# Designing a minibinder for a Novosphingobium 2Fe-2S protein

The target surface covered by the binder was a patch of largely nonpolar strand residues, bordered by loops, a short helix and a proline-containing C-terminal tail. Several acidic side chains lay around its rim. The target was a 2Fe-2S iron-sulfur cluster-binding protein from Novosphingobium, or possibly one domain of it.

Target sequence: MPNFKVSTISTQDVTMAAAEGQSLMEALRDSGFEDIQAFCSGSCSCATCHVIIDADWFAKLPPVSEEESDLLDSIEGRLATSRLACQIPISGALEGMAIMVPPAA

Starting binder, 79 residues: NPERYEFSEEEEREVREVEEELERRLREAEERREERRARALRQALYAFRWMIRRQRSSPSSPKVRQIIREARRFLRAQQ

This is the structural model for those sequences.
């Protein structure tokens, strides 16, 4: 069960343990990170699960798909390491990944 | 903190300049009640601070410069 370091506007490096077989969005929501909105139910059809990935970790992730990139472009605040949490499956390879959950809309 | 010398003086100055510009534009957007713009600037400001803080514990000049470059690109797009 990999552990993640989750930061928000009010918290720093909170440890979140998450089981494989789910997406990062599901793990964040179930762990009580209120700024994650999951109206899309894990489909890549809207940008409500926006997260910022640490740059070292972002470089290790598979490239962003064209579909995800198009949705991210609809976010007025898209940054260079923006991802949609619903598109990141939890795996042991992600142990220690640092992410920031930006403030909700 | 003496360990901050791992960033160069130029990098420290540029980090401050970017942070101050993000803060200034956020205040302007809030005063004008431009909600979408304020949200974008707030997200950018907090993400910038977070990324820089992470670099202070294991500094890398190319990575610090990339963070600064991307923040400046964001600021240009917000004009």
């Amino acid at each position: 069960m990999p552990n993640f370091k989750v930061s928000t506007i009010s918290t720093q490096d909170v440890t979140m343990a998450a089981a494989e077989g789910q997406s990062l969005m599901e793990a964040l929501r179930d762990s009580g990170f209120e700024d994650i909105q999951a109206f899309c139910s894990g489909s890549c059809s809207c940008a409500t699960c926006h997260v910022i990935i640490d740059a070292d970790w972002f470089a290790k992730l598979p490239p962003v798909s064209e579909e995800e990139s198009d949705l991210l472009d609809s976010i007025e605040g898209r940054l260079a390491t923006s991802r949609l949490a619903c598109q990141i499956p939890i795996s042991g390879a992600l142990e220690g990944m640092a992410i920031m959950v930006p403030p909700a809309a | 903190n003496p360990e901050r010398y791992e960033f160069s003086e130029e990098e420290e100055r540029e980090v401050r300049e970017v942070e101050e510009e993000l803060e200034r534009r956020l205040r302007e957007a809030e005063e004008r009640r431009e909600e979408r713009r304020a949200r974008a600037l707030r997200q950018a400001l907090y993400a910038f601070r977070w990324m820089i803080r992470r670099q202070r514990s294991s500094p890398s000049s190319p990575k610090v410069r990339q963070i600064i470059r991307e923040a400046r690109r964001f600021l240009r797009a917000q004009q």

The binder faced this patch with its second and third helices and the loop between them. Each candidate carried one or two replacements in the binder and was compared with the template, the best design up to that point. All structures and binding outcomes here were computed, and none was measured.

## The strand patch and its border

W50M was predicted to destabilize the complex greatly. The binder's Trp50 had hydrogen-bonded to the target's Ser7 and lain against its Ile52, Ile53, Asp54, Ala98, Ile99 and Met100. The candidate could not be placed reliably, but a thin, flexible methionine probably cannot cover that surface as a flat ring does.

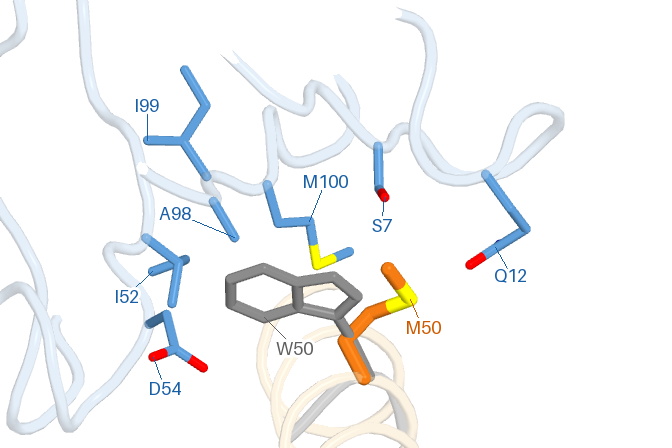
W50M overlaid on the template's pose, with the old side chain gray, the new one orange, and target residues including Ser7, Ile52 and Met100 blue. Here and below, any dashes link polar atoms that lie close in one sampled model; the discussion ignores those that don't recur across predictions.

Y46Q+R54Q gave a far poorer predicted binder. In the template, Tyr46 rested on the target's Ile9 and Met100, while Arg54 formed a salt bridge with the target's Asp54. The glutamines removed both a ring and a positive charge, and with no dependable model of the complex, either loss could be responsible.

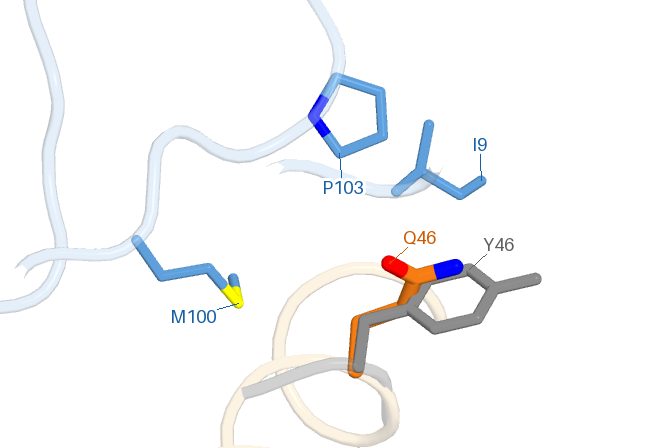
Y46Q beside the target's Ile9, Met100 and Pro103.

F74Q was predicted to be neutral, and the template was kept. Like the phenylalanine before it, the binder's Gln74 leaned on the target's Leu79, and it added a hydrogen bond to the backbone of the target's Arg78. At this edge of the site, a polar contact may have made up for the lost ring.

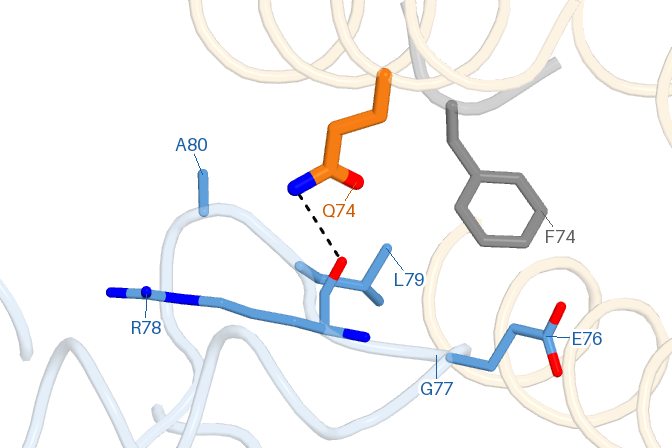
F74Q with the target's loop from Glu76 to Ala80.

## The tail and the neighbouring strand

With R39K+A47L, the design was expected to be a much weaker binder. Its Arg39 had touched the target's terminal Ala105, and its Ala47 had sat against the target's Ile52. No convincing arrangement emerged. Lysine keeps the charge whereas leucine adds considerable bulk, so crowding was a plausible cause, though the pair did not isolate it.

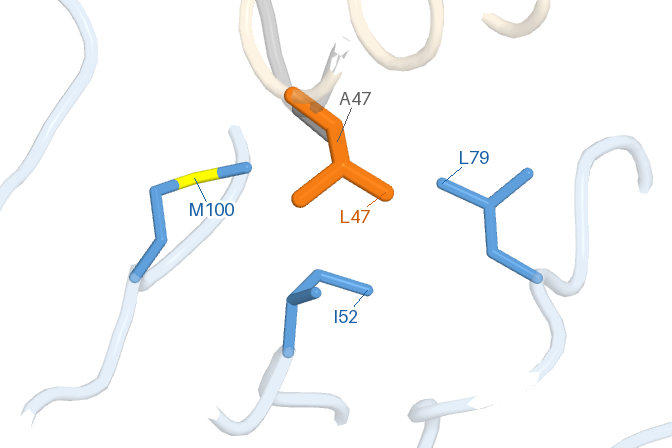
A47L near the target's Ile52, Leu79 and Met100.

Q43S left predicted binding essentially unchanged and was not carried forward. The binder's Gln43 had packed against the target's Pro102 and hydrogen-bonded to the backbone of Pro103, whereas the short serine only grazed these prolines. The glutamine's contacts therefore seemed to contribute little on balance.

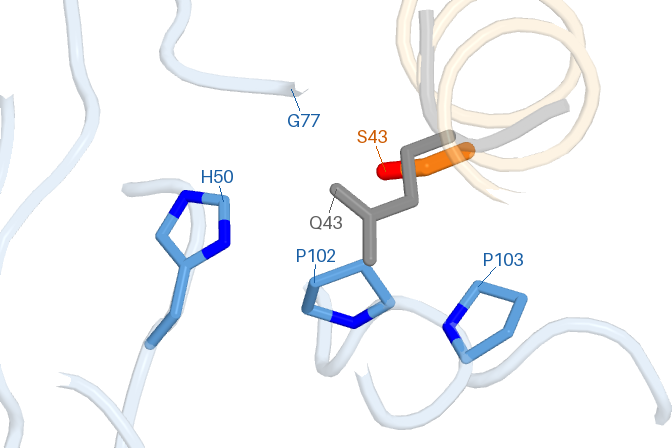
Q43S among the target's His50, Gly77, Pro102 and Pro103.

R39K+Q43W was predicted to be deleterious. Both replaced residues had met the target's tail, Arg39 at Ala105 and Gln43 at Pro102 and Pro103, and the new contacts were uncertain. Tryptophan may have been too large beside the prolines, but the shorter reach of lysine could also have mattered.

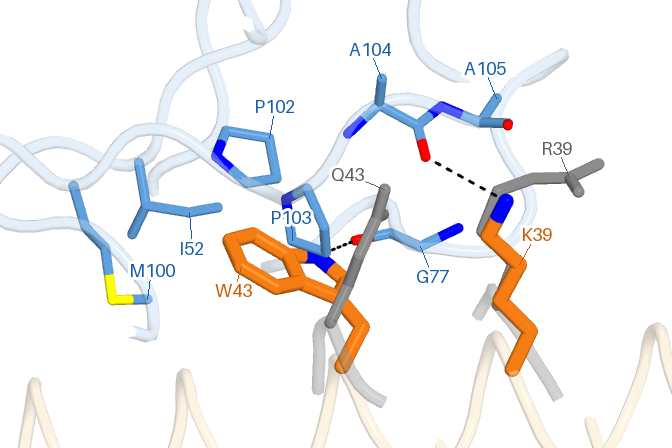
R39K+Q43W along the target's tail, from Pro102 to Ala105.

## The rim and the centre of the patch

E70R made a poorer predicted binder. Glu70, on the binder's third helix, had rested against the target's Ala80. Arginine reversed the charge and lengthened the side chain, but the candidate's position on the target was unresolved, and that modest original contact did not explain the loss.

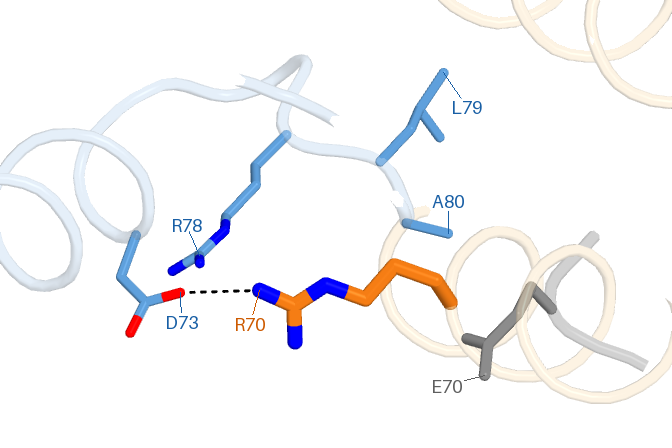
E70R near the target's Asp73, Arg78, Leu79 and Ala80.

For M51S+R54H, the prediction was a severe destabilization of the complex, with no trustworthy pose. The binder's Met51 had made no consistent target contact, although it may have supported the binder's own fold. Histidine, shorter than arginine and mostly uncharged, would be unlikely to keep the salt bridge to the target's Asp54. The two effects could not be separated.

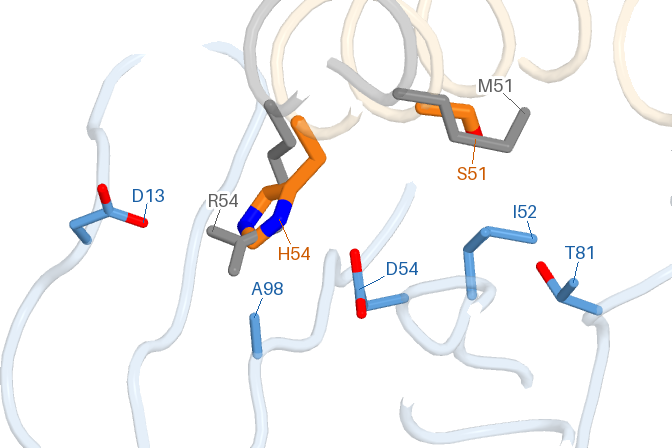
M51S+R54H with the target's Asp13, Ile52, Asp54 and Ala98.

A47I was predicted to be highly deleterious. The binder's alanine had offered just a methyl group to the target's Ile52, and the isoleucine version found no well-defined fit. Together with the earlier leucine candidate, this single replacement suggested that the second helix lies too close to the target here for a branched side chain.

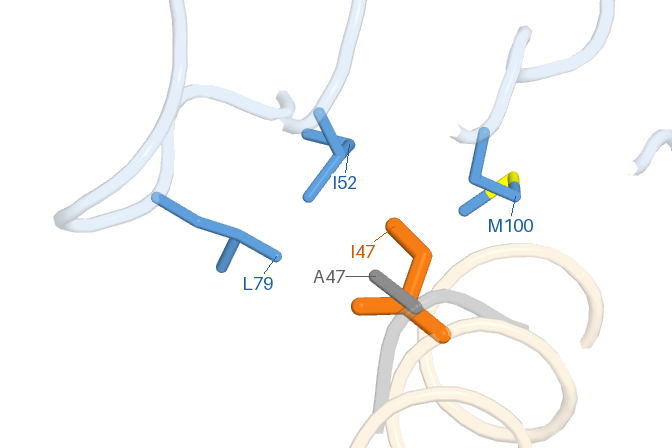
A47I facing the target's Ile52, Leu79 and Met100.

W50T+F74E was expected to bind far more weakly. It removed the binder's tryptophan from the strand patch and put a charge where phenylalanine had met the target's Leu79, leaving the binding mode unclear. The earlier single replacements made the missing tryptophan the likelier cause, although glutamate at position 74 was never tried alone.

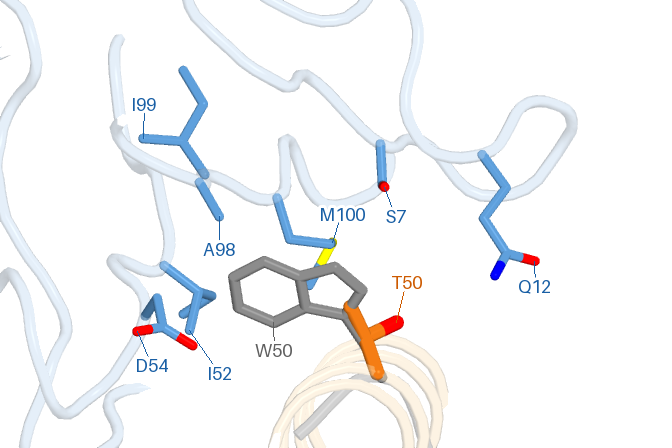
W50T over the target's Ser7, Ile52, Asp54 and Ala98 to Met100.

W50F was predicted to stabilize the complex, and this candidate became the template. Phenylalanine still covered the target's Ser7, Asp54, Ala98, Ile99 and Met100, but gave up the hydrogen bond to Ser7 and the contacts with Ile52 and Ile53.

The binder's nearby polar residues also changed partners. Its Arg53 gained a hydrogen bond to the target's Ser7 and a salt bridge to Asp13, and its Gln55 hydrogen-bonded to the target's Asp56. Its Arg54 lost the salt bridge to the target's Asp54 and paired with Asp13. The smaller ring may have preserved flat nonpolar packing while letting these neighbours settle more favorably.

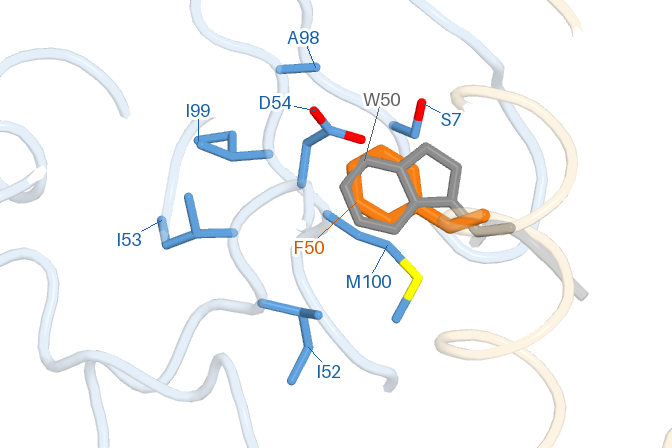
W50F against the target's Ser7, Ile52 to Asp54, and Ala98 to Met100.

Y46R+F50V, made on the new template, was a much poorer predicted binder. It took away Tyr46, which had covered the target's Ile9 and Met100, and Phe50, which had lain across the strands. The model gave no firm placement. Charged arginine and small valine both seemed ill suited to that broad nonpolar surface, but their shares of the loss were unknown.

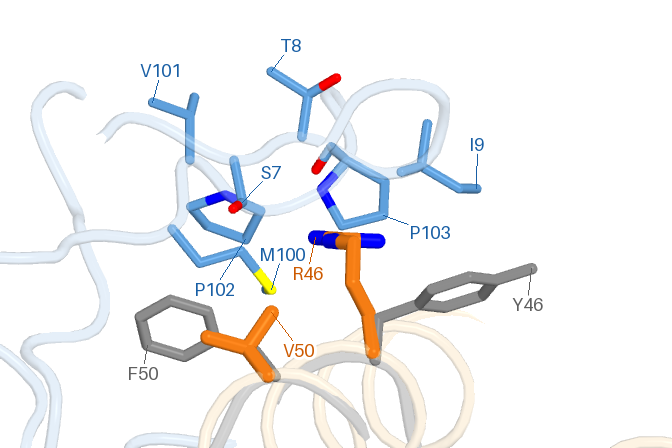
Y46R+F50V overlaid on the template's pose, near the target's Ser7, Ile9 and Met100.

## The third helix, the connecting loop and the second helix

E70D was expected to give a weaker binder. Aspartate kept both the negative charge and the contact with the target's Ala80, but the binder's Lys63 no longer packed against the target's Ala55. Shortening the side chain may have shifted how the third helix sat. Since arginine had also fared poorly, neither charge nor length alone seemed sufficient.

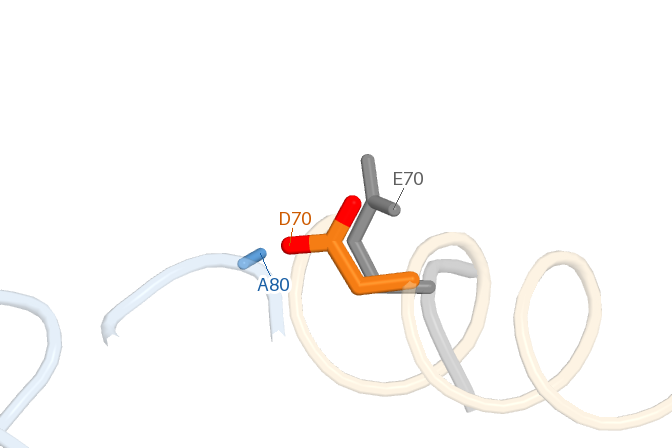
E70D next to the target's Ala80.

I67L was predicted to destabilize the complex sharply. The binder's Ile67 had contacted Ala55 in the target's short helix, and the leucine candidate lacked a reliable pose. The two side chains are equal in size and differ in where they branch, which hinted at a shape requirement, either against the target or within the binder.

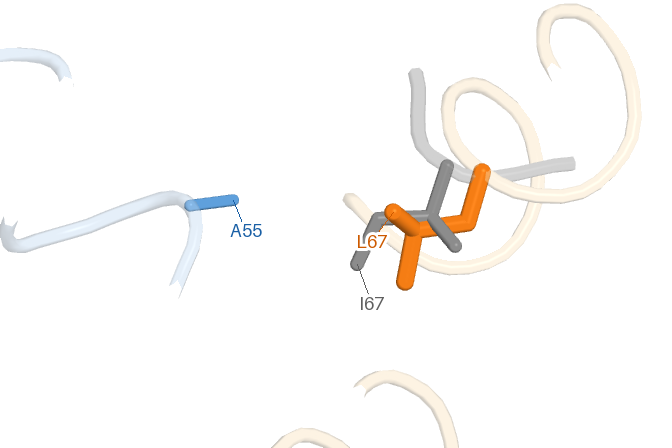
I67L beside the target's Ala55.

The predicted effect of R54P was strongly deleterious. The template's Arg54 formed a salt bridge with the target's Asp13 and lay against its Asp54 and Ala98. Proline removes the charge and cannot donate the backbone hydrogen bond a helix needs, so both the contacts and the helix may have suffered. No credible complex was obtained.

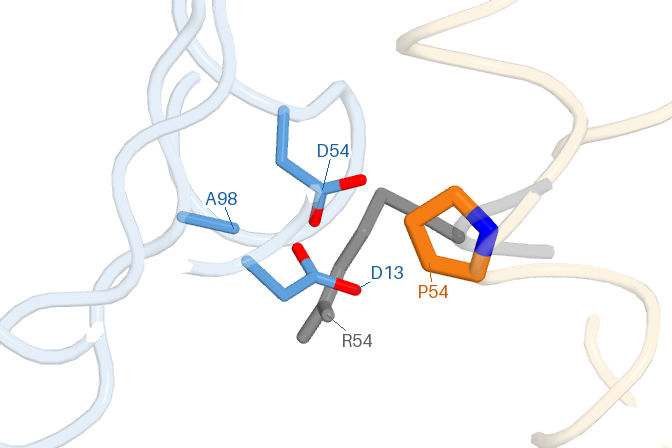
R54P overlaid on the template's pose, with the target's Asp13, Asp54 and Ala98.

F50R+S60A produced a design expected to be a far weaker binder, of uncertain orientation. Its Phe50 had covered the strand patch, and its Ser60 had made a backbone hydrogen bond to the target's Asp56. Alanine could in principle keep that bond, so a charge on the nonpolar patch was the more plausible, though unproven, cause.

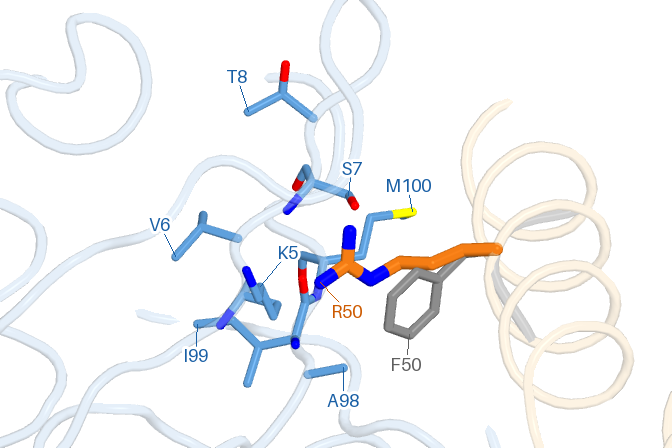
F50R overlaid on the template's pose, among the target's Lys5 to Thr8 and Ala98 to Met100.

Q43I+S60Y was a far better predicted binder and became the template. The binder's Ile43 packed against the target's Pro102, as glutamine had, while its Tyr60 lost the backbone hydrogen bond to the target's Asp56 and made no lasting target contact. Isoleucine may suit the nonpolar proline ring, and tyrosine may have altered the binder's loop. The contacts did not account for so large a gain, and neither replacement was tried alone.

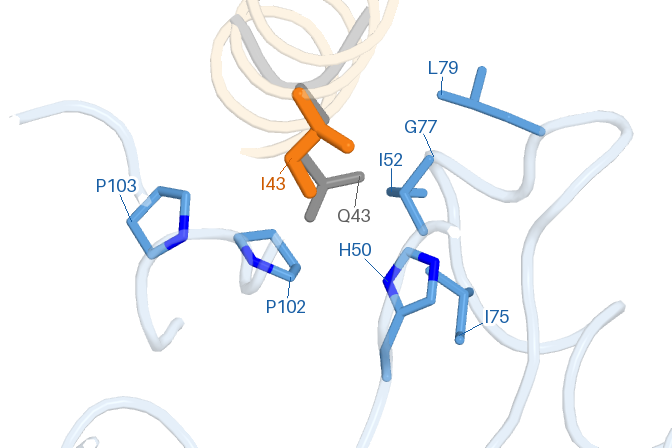
Q43I near the target's His50, Ile52, Leu79 and Pro102.

## What the target wants from a binder

The best design carried Q43I+W50F+S60Y. It was predicted to bind far better than the starting design, and its interface was modelled with confidence.

Final sequence: NPERYEFSEEEEREVREVEEELERRLREAEERREERRARALRIALYAFRFMIRRQRSSPYSPKVRQIIREARRFLRAQQ

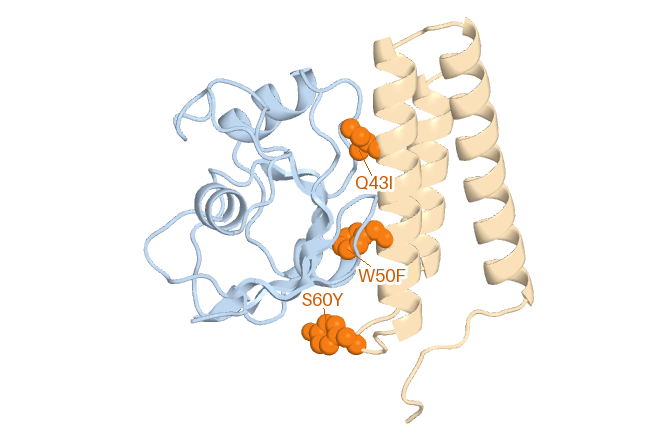
The final complex, with the target pale blue, the binder pale orange and the side chains changed from the start as orange spheres.

The predictions favored an aromatic ring at binder position 50, over the target's Ser7 and Ala98 to Met100, with phenylalanine ahead of tryptophan. They also favored keeping the binder's Ala47 small against the target's Ile52, its Ile67 against Ala55 and its Glu70 against Ala80.

The binder's Tyr46, on the target's Ile9 and Met100, appeared worth keeping, although it was only replaced in pairs. Around the acidic rim, the final model matched the binder's Arg53 and Arg54 with the target's Asp13, and its Gln55 and Lys63 with Asp56. Every candidate lacking Arg54 was a much poorer predicted binder.

Binder positions 43 and 74 were more permissive, accepting serine and glutamine respectively, and the support for Ile43 and Tyr60 applied only to the two together. The predictions argued against nonaromatic residues at position 50, bulk at 47, proline at 54, and even conservative replacements at 67 and 70.